Scientist: How does an antibody grip a helical surface crowded with carboxylates, which are costly to take out of water? The target is the bacterial ribosome assembly RNA-binding protein YhbY.

Target sequence: MLTGKQKRYLRALAHHLQPVMQIGKSGLTGGVLQQVDLELETKELVKVSVLETSPVSRDEIAQMVVEETGAEWVQSMGRTIVFYRKSTENPEIELPT

Starting Fv: VH: QVQLVQSGAEVKKPGSSVKVSCKASGYTFTDYRISWVRQAPGQGLEWIGGILPSFGTTNYNAKFQGRVTITVDKSTTTAYMELSSLRSEDTAVYFCARRGEGIIRYGLAVWGQGTTVTVSS VL: DIQMTQSPSSLSASVGDRVTITCKASQSVYNKLAWYQQKPGKAPKFLIYAASNRASGVPDRFSGSGSGTDFTLTISSLQPEDFATYFCQQKYFGVFTFGQGTKLEIK

A model of the two together, with the target as the first chain:
Amino acid sequence: MLTGKQKRYLRALAHHLQPVMQIGKSGLTGGVLQQVDLELETKELVKVSVLETSPVSRDEIAQMVVEETGAEWVQSMGRTIVFYRKSTENPEIELPT
Amino acid sequence: QVQLVQSGAEVKKPGSSVKVSCKASGYTFTDYRISWVRQAPGQGLEWIGGILPSFGTTNYNAKFQGRVTITVDKSTTTAYMELSSLRSEDTAVYFCARRGEGIIRYGLAVWGQGTTVTVSS
Amino acid sequence: DIQMTQSPSSLSASVGDRVTITCKASQSVYNKLAWYQQKPGKAPKFLIYAASNRASGVPDRFSGSGSGTDFTLTISSLQPEDFATYFCQQKYFGVFTFGQGTKLEIK
Repeated sequence: MLTGKQKRYLRALAHHLQPVMQIGKSGLTGGVLQQVDLELETKELVKVSVLETSPVSRDEIAQMVVEETGAEWVQSMGRTIVFYRKSTENPEIELPT
Repeated sequence: QVQLVQSGAEVKKPGSSVKVSCKASGYTFTDYRISWVRQAPGQGLEWIGGILPSFGTTNYNAKFQGRVTITVDKSTTTAYMELSSLRSEDTAVYFCARRGEGIIRYGLAVWGQGTTVTVSS
Repeated sequence: DIQMTQSPSSLSASVGDRVTITCKASQSVYNKLAWYQQKPGKAPKFLIYAASNRASGVPDRFSGSGSGTDFTLTISSLQPEDFATYFCQQKYFGVFTFGQGTKLEIK
């Protein structure tokens, strides 16, 4: 579980990230979840965008992604959500203690 | 310790409904999806559906869509599965199960004891 | 939907034998595959997760392998308590699919 200090650190790193995908009218599909899972393993820190056409709210999507991938929630801001998951094969982000 | 305790056996007539309960303890109920799985006599395991208690978000096997309703009561940490328009083919043992933690999350690590539902005329 | 097909449907073997059970997915499930052991009248017991990892308390004679679409459960030296039905299972976007089961019987 991320500490408040670790979340602040990750938010700073995430400030300039572009969303790796947009979640629209089809909602949070299996293909979207697999893409998020892959991006987390590759990048550790991932931003997604939730469009107004989504049938599922941003906050529900955040919880579903956490549930399905084991990622930790970092931030929700506007239409975006930021997730973190330490890579099993190639960890690069060093979290502050 | 994590436990799932189910309601007792039910005998039902065709056309009626059954509602099975699953009382969860030993963990933060709202953080884990609960799934329902059934097993007809001599048959394999069949996933019915699941619920994420925090938002009440459900996902059902298409086979049961329209006949099944899965709900939760957060105050009692209890999940429910209601199956309507019962047929003799719905005779089965019904299980609730919770996913594992961390990397185990893709499996059903904790199971209830099962509830036998018999549908007969 | 992803279909899971187990082979064989049933198997007779003796104590001490090495047995192999296979599970094929209709499309890639990566390593997101679990195995369960079930004895009559009991709930399934979680055996293998992420294709190849033993759950807590599972003897090391049980091993899993494979990825993508083809998976194998191996019991290296059967014990009397291993005669049971075995199921594979995958999860994709909240949907669980089980193989039809493999009944392992004493010869």

Colleague: The structures and binding effects here are all computed, not measured, and may be mistaken. H: and L: mark the antibody's heavy and light chains, each numbered sequentially; target residues have no prefix. Initially, H:R99 and H:R105 form salt bridges with E67, H:R33 and L:K91 with E68, and L:K32 with D37.

Scientist: Tighter or looser binding after H:S54->A + L:Y30->S?

Colleague: Tighter, as predicted by the models, making this the running best. In CDR-H2, alanine gives up serine's hydrogen bond to Q63 and only grazes it. Neither residue at L:30 makes a lasting contact, so these contacts don't explain the gain.

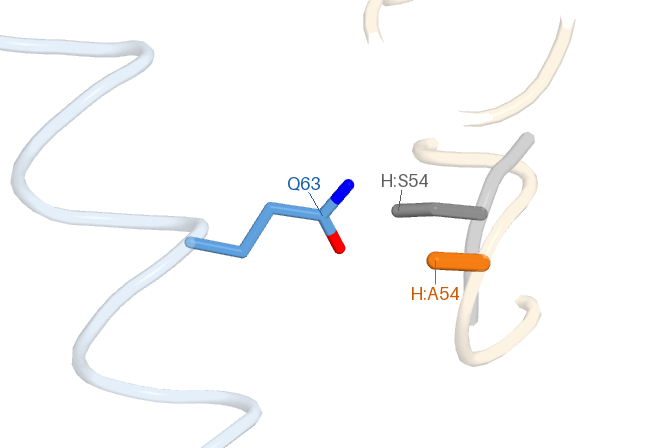
H:S54->A beside Q63, with the old side chain gray, the new one orange and target residues blue. These views use one predicted model apiece and draw its polar contacts as dashes; the discussion ignores those that don't recur across predictions.

Scientist: Would you expect H:R99->S + H:I103->L to help engagement?

Colleague: No, it should hinder it greatly. In CDR-H3, H:R99 lies against E67 and pairs with its charge, while H:I103 has no stable partner. The variant has no reliable bound model; the missing charge may matter in this version of the loop.

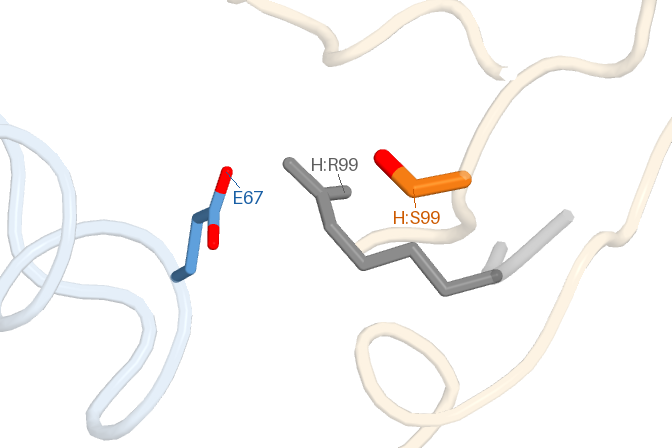
H:R99->S beside E67.

Scientist: True or false: H:A54->L + L:Y92->N strengthens binding.

Colleague: False; predicted binding weakens. H:A54 only brushes Q63, as L:Y92 does Q34. With the variant's placement uncertain, such faint contacts explain little.

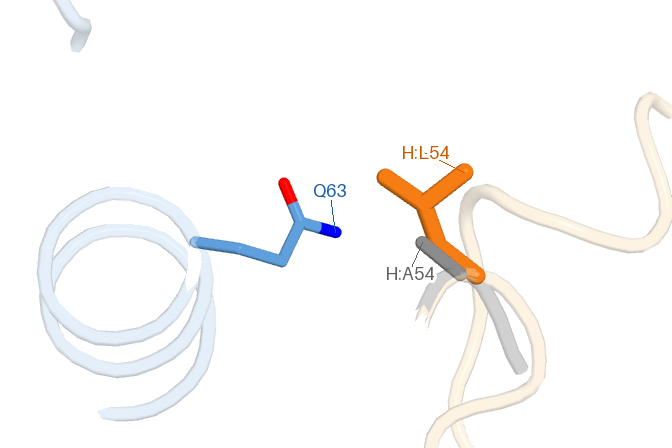
H:A54->L beside Q63.

Scientist: With H:F55->Y + H:R99->N, is binding tightened or loosened?

Colleague: Greatly loosened, by the look of the prediction. H:F55 rests on D59, E60 and Q63, where an added hydroxyl might not fit, and neutral asparagine cannot keep the E67 salt bridge. Either could contribute.

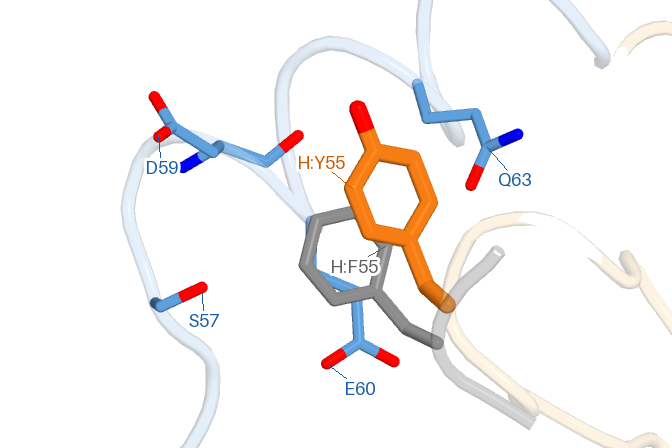
H:F55->Y near S57, D59, E60 and Q63, overlaid on the earlier pose.

Scientist: Will the target be bound less tightly after H:R99->S + H:I103->L + L:S30->Y?

Colleague: Yes, far less tightly, the calculations suggest. The H:R99 bridge to E67 goes again, and restoring tyrosine at L:30, where serine has no regular contact, doesn't rescue that heavy-chain pair.

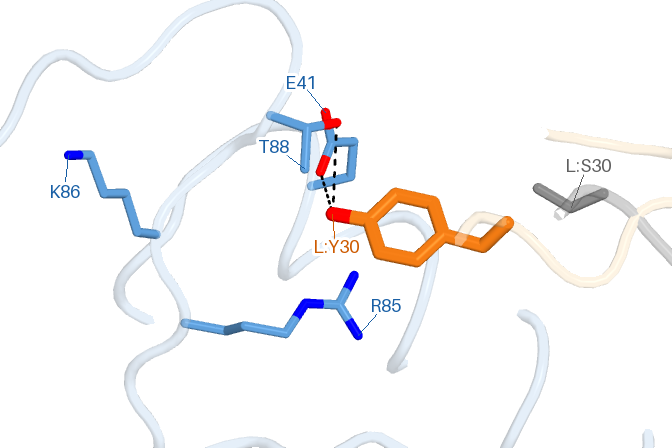
L:S30->Y with E41, R85, K86 and T88.

Scientist: Tighter or looser after H:R105->M + L:F93->T + L:G94->S?

Colleague: Much looser, by prediction. H:R105 hydrogen-bonds to the backbone of V66 and E67, which methionine's side chain cannot do. In CDR-L3, L:F93 covers L33, Q34 and D37, and the L:G94 backbone bonds to E68. Several contacts are at risk together.

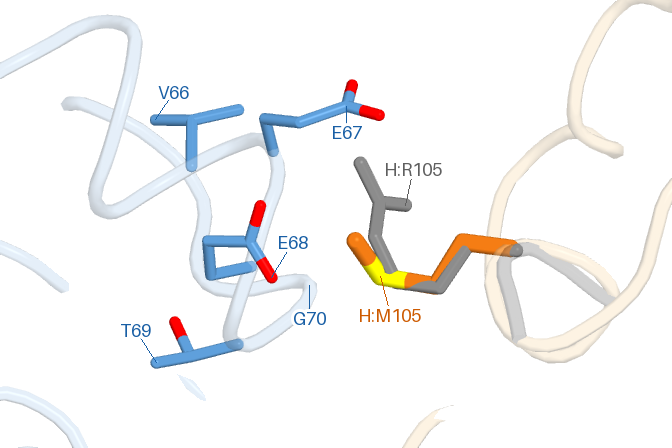
H:R105->M near V66 through G70, overlaid on the earlier pose.

Scientist: Would you expect H:R99->S + L:F93->I to help?

Colleague: No, it should hinder engagement. Serine drops a salt bridge to E67, and branched isoleucine may cover L33 and Q34 less well than a flat ring, though the new geometry is unresolved.

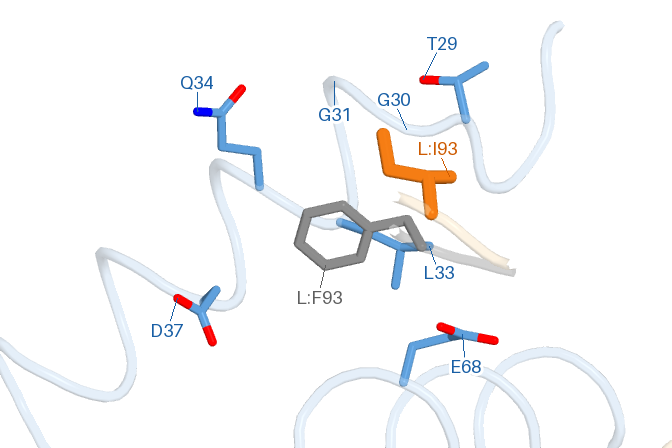
L:F93->I near L33, Q34 and D37, overlaid on the earlier pose.

Scientist: True or false: H:R99->S + H:I103->L + H:I104->Q strengthens binding.

Colleague: True, computed binding improves greatly, and all three replacements join the running best. H:S99 hydrogen-bonds to E67 in place of the salt bridge, and H:L103 skims T69, G70 and R85. Nearby, H:R105 gains packing against V66, and H:Y106 settles on T69 and bonds to R85, although L:F93 leaves Q34.

The first two replacements fare badly without H:I104->Q, so it makes the difference in this background. Yet neither residue at H:104 steadily touches the target. Perhaps glutamine favors a loop shape that presents its neighbors better.

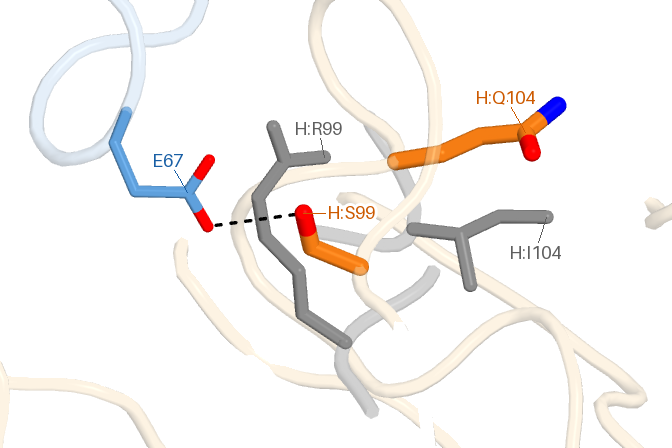
H:R99->S + H:I104->Q, shown with E67.

Scientist: With H:R33->A + H:S99->H + L:F93->L, is binding tightened or loosened?

Colleague: Sharply loosened, going by the prediction. Alanine removes the CDR-H1 arginine that lies on E67 and pairs with E68. Histidine may crowd serine's place at E67, and leucine alters the contact L:F93 now makes with G30. Their shares can't be separated.

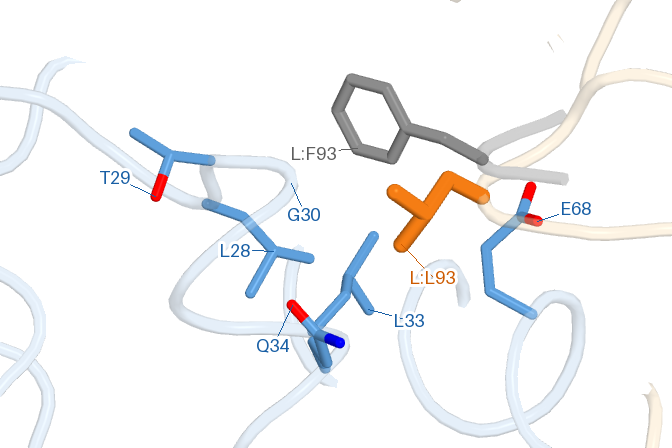
L:F93->L near G30, L33 and Q34.

Scientist: Will the target be held less tightly after H:F55->H + H:R105->Y + L:K32->N?

Colleague: Yes, a much weaker hold is expected. Two salt bridges are removed, H:R105 to E67 and L:K32 to D37, while the ring against D59, E60 and Q63 becomes smaller and more polar. Less positive charge plausibly suits this acidic surface poorly.

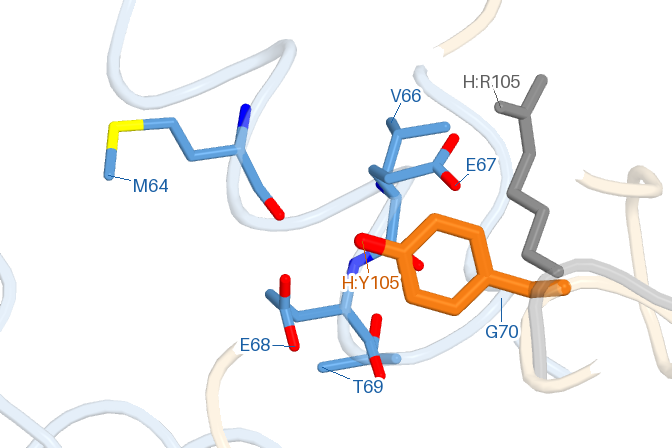
H:R105->Y near V66, E67 and G70, overlaid on the earlier pose.

Scientist: Tighter or looser after H:R33->N + L:F93->S?

Colleague: Far looser, as modelled. Asparagine lacks the reach and charge that H:R33 offers E68, and serine leaves no ring to lay against G30. Both losses may count.

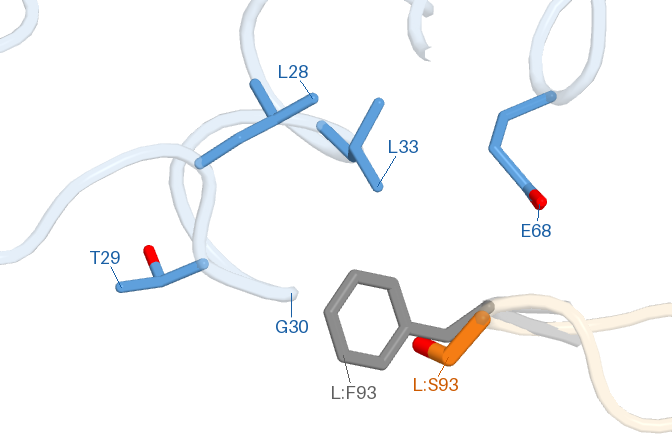
L:F93->S near G30 and L33, overlaid on the earlier pose.

Scientist: Would you expect H:E101->T + H:R105->Y + H:Y106->F to aid engagement?

Colleague: No, it should hinder it severely. Threonine removes a negative charge close to E72. Any relief seems outweighed, possibly by losing the H:R105 bridge to E67 and the H:Y106 hydroxyl, a likely partner for R85.

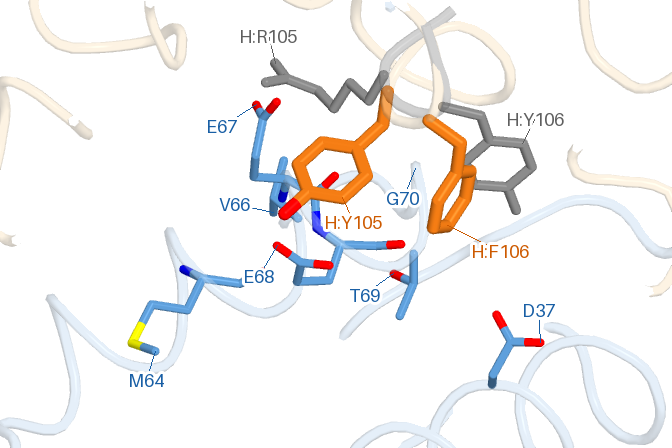
H:R105->Y + H:Y106->F near E67, T69 and G70, overlaid on the earlier pose.

Scientist: True or false: L:K32->H + L:F93->K + L:G94->L strengthens binding.

Colleague: False; predicted binding gets much weaker. L:K32 reaches both D37 and the E68 backbone, a difficult job for shorter, mostly neutral histidine. Lysine replaces the ring on G30, and leucine may distort the backbone through which L:G94 bonds to E68.

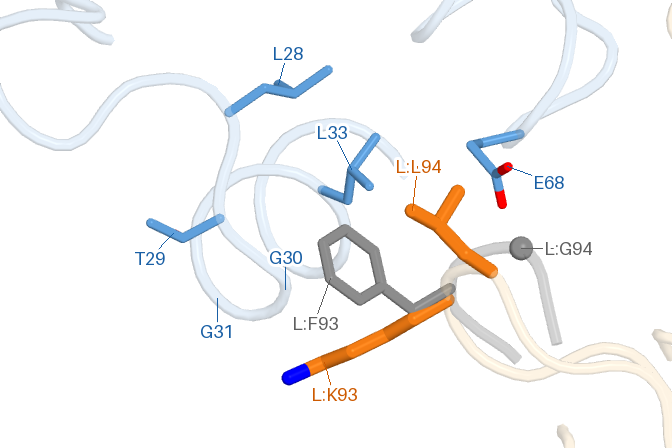
L:F93->K + L:G94->L near G30, L33 and E68, overlaid on the earlier pose.

Scientist: With H:G102->H + H:Y106->S, is binding tightened or loosened?

Colleague: Markedly loosened in the prediction. Where glycine only grazes G70, histidine packs against and hydrogen-bonds to M1 and E72. But serine loses tyrosine's hold on T69 and R85, H:L52 and H:T57 leave M64, and L:K32 loses its E68 backbone bond and sits near positive R85. The new contacts apparently don't repay those losses.

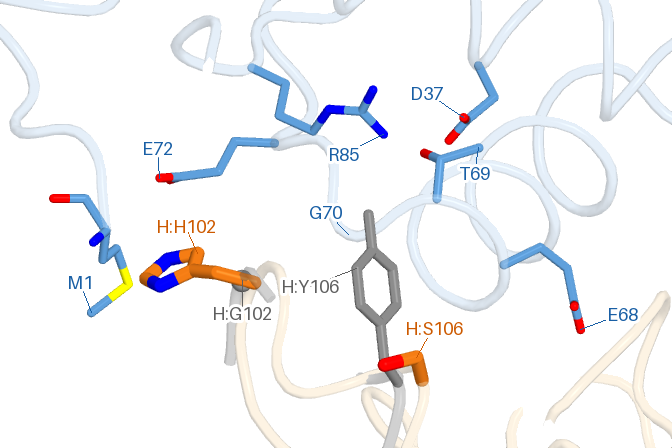
H:G102->H + H:Y106->S with M1, T69, E72 and R85.

Scientist: Will the target be bound less tightly after H:R33->G + H:F55->V + L:G94->A?

Colleague: Yes, computed binding falls steeply. Glycine removes the salt bridge to E68, valine offers less surface to D59, E60 and Q63, and even a methyl at L:94 might disturb its backbone bond to E68. No single cause is isolated.

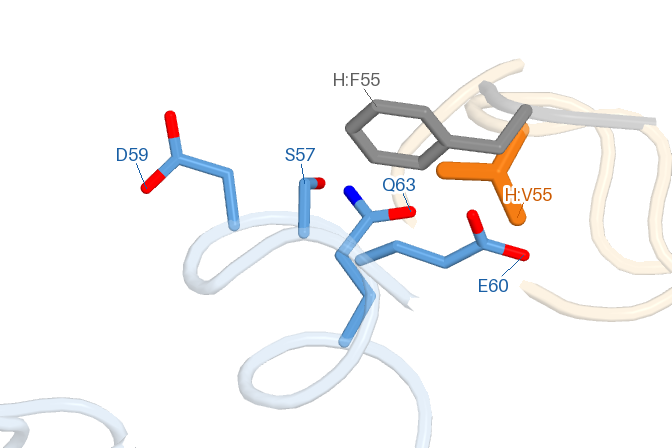
H:F55->V near D59, E60 and Q63, overlaid on the earlier pose.

Scientist: Tighter or looser after H:S99->G + H:E101->D + H:L103->E?

Colleague: Much looser is the expectation. Glycine forfeits serine's bond to E67 and may make the loop floppier. Aspartate keeps the negative charge that sits near E72, and glutamate adds another where leucine skims T69, G70 and R85. No dependable model shows it pairing with R85.

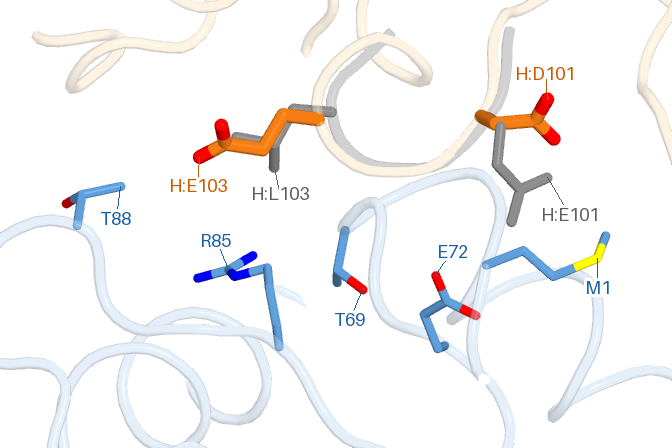
H:E101->D + H:L103->E near T69, E72 and R85, overlaid on the earlier pose.

Scientist: Would you expect H:T57->L + L:F93->D to help?

Colleague: No, it should hinder engagement badly. H:T57 both hydrogen-bonds to E60 and touches M64, whereas leucine's side chain could supply only packing. Aspartate swaps the ring at G30 for a charge probably unwelcome at this acidic site.

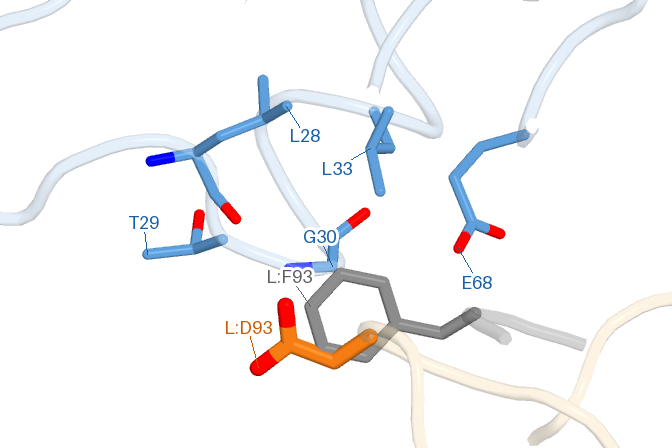
L:F93->D near G30, L33 and E68.

Scientist: Which design ranks highest overall?

Colleague: The one carrying H:S54->A + H:R99->S + H:I103->L + H:I104->Q + L:Y30->S. It is predicted to bind far better than the start, with a confidently modelled interface.

Its sequence: VH: QVQLVQSGAEVKKPGSSVKVSCKASGYTFTDYRISWVRQAPGQGLEWIGGILPAFGTTNYNAKFQGRVTITVDKSTTTAYMELSSLRSEDTAVYFCARSGEGLQRYGLAVWGQGTTVTVSS VL: DIQMTQSPSSLSASVGDRVTITCKASQSVSNKLAWYQQKPGKAPKFLIYAASNRASGVPDRFSGSGSGTDFTLTISSLQPEDFATYFCQQKYFGVFTFGQGTKLEIK

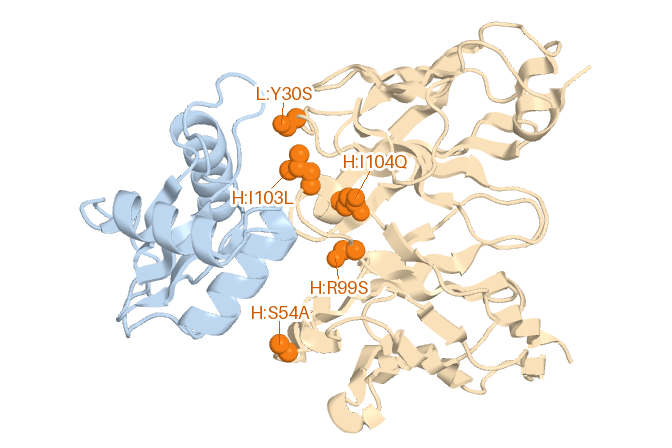
The whole final complex, with the target pale blue, the binder pale orange and side chains that differ from the start as orange spheres.

Scientist: So what does this target want from a binder?

Colleague: The predictions favor long, positive side chains meeting its carboxylates: H:R33 at E68, H:R105 and L:K91 at E67, and L:K32 at D37. Around them sit aromatic rings, with H:F55 over D59, E60 and Q63, L:F93 on G30, and H:Y106 at T69 and R85. Small residues supply hydrogen bonds, H:T57 to E60 and the L:G94 backbone to E68. Serine serves at H:99 when accompanied by H:L103 and H:Q104, so a residue without steady contacts can still matter.

They disfavor stripping those positive charges, shrinking the rings, enlarging L:G94 or adding acidic side chains. These warnings come from combined replacements, mostly without a reliable bound structure, so each is tentative for any one position.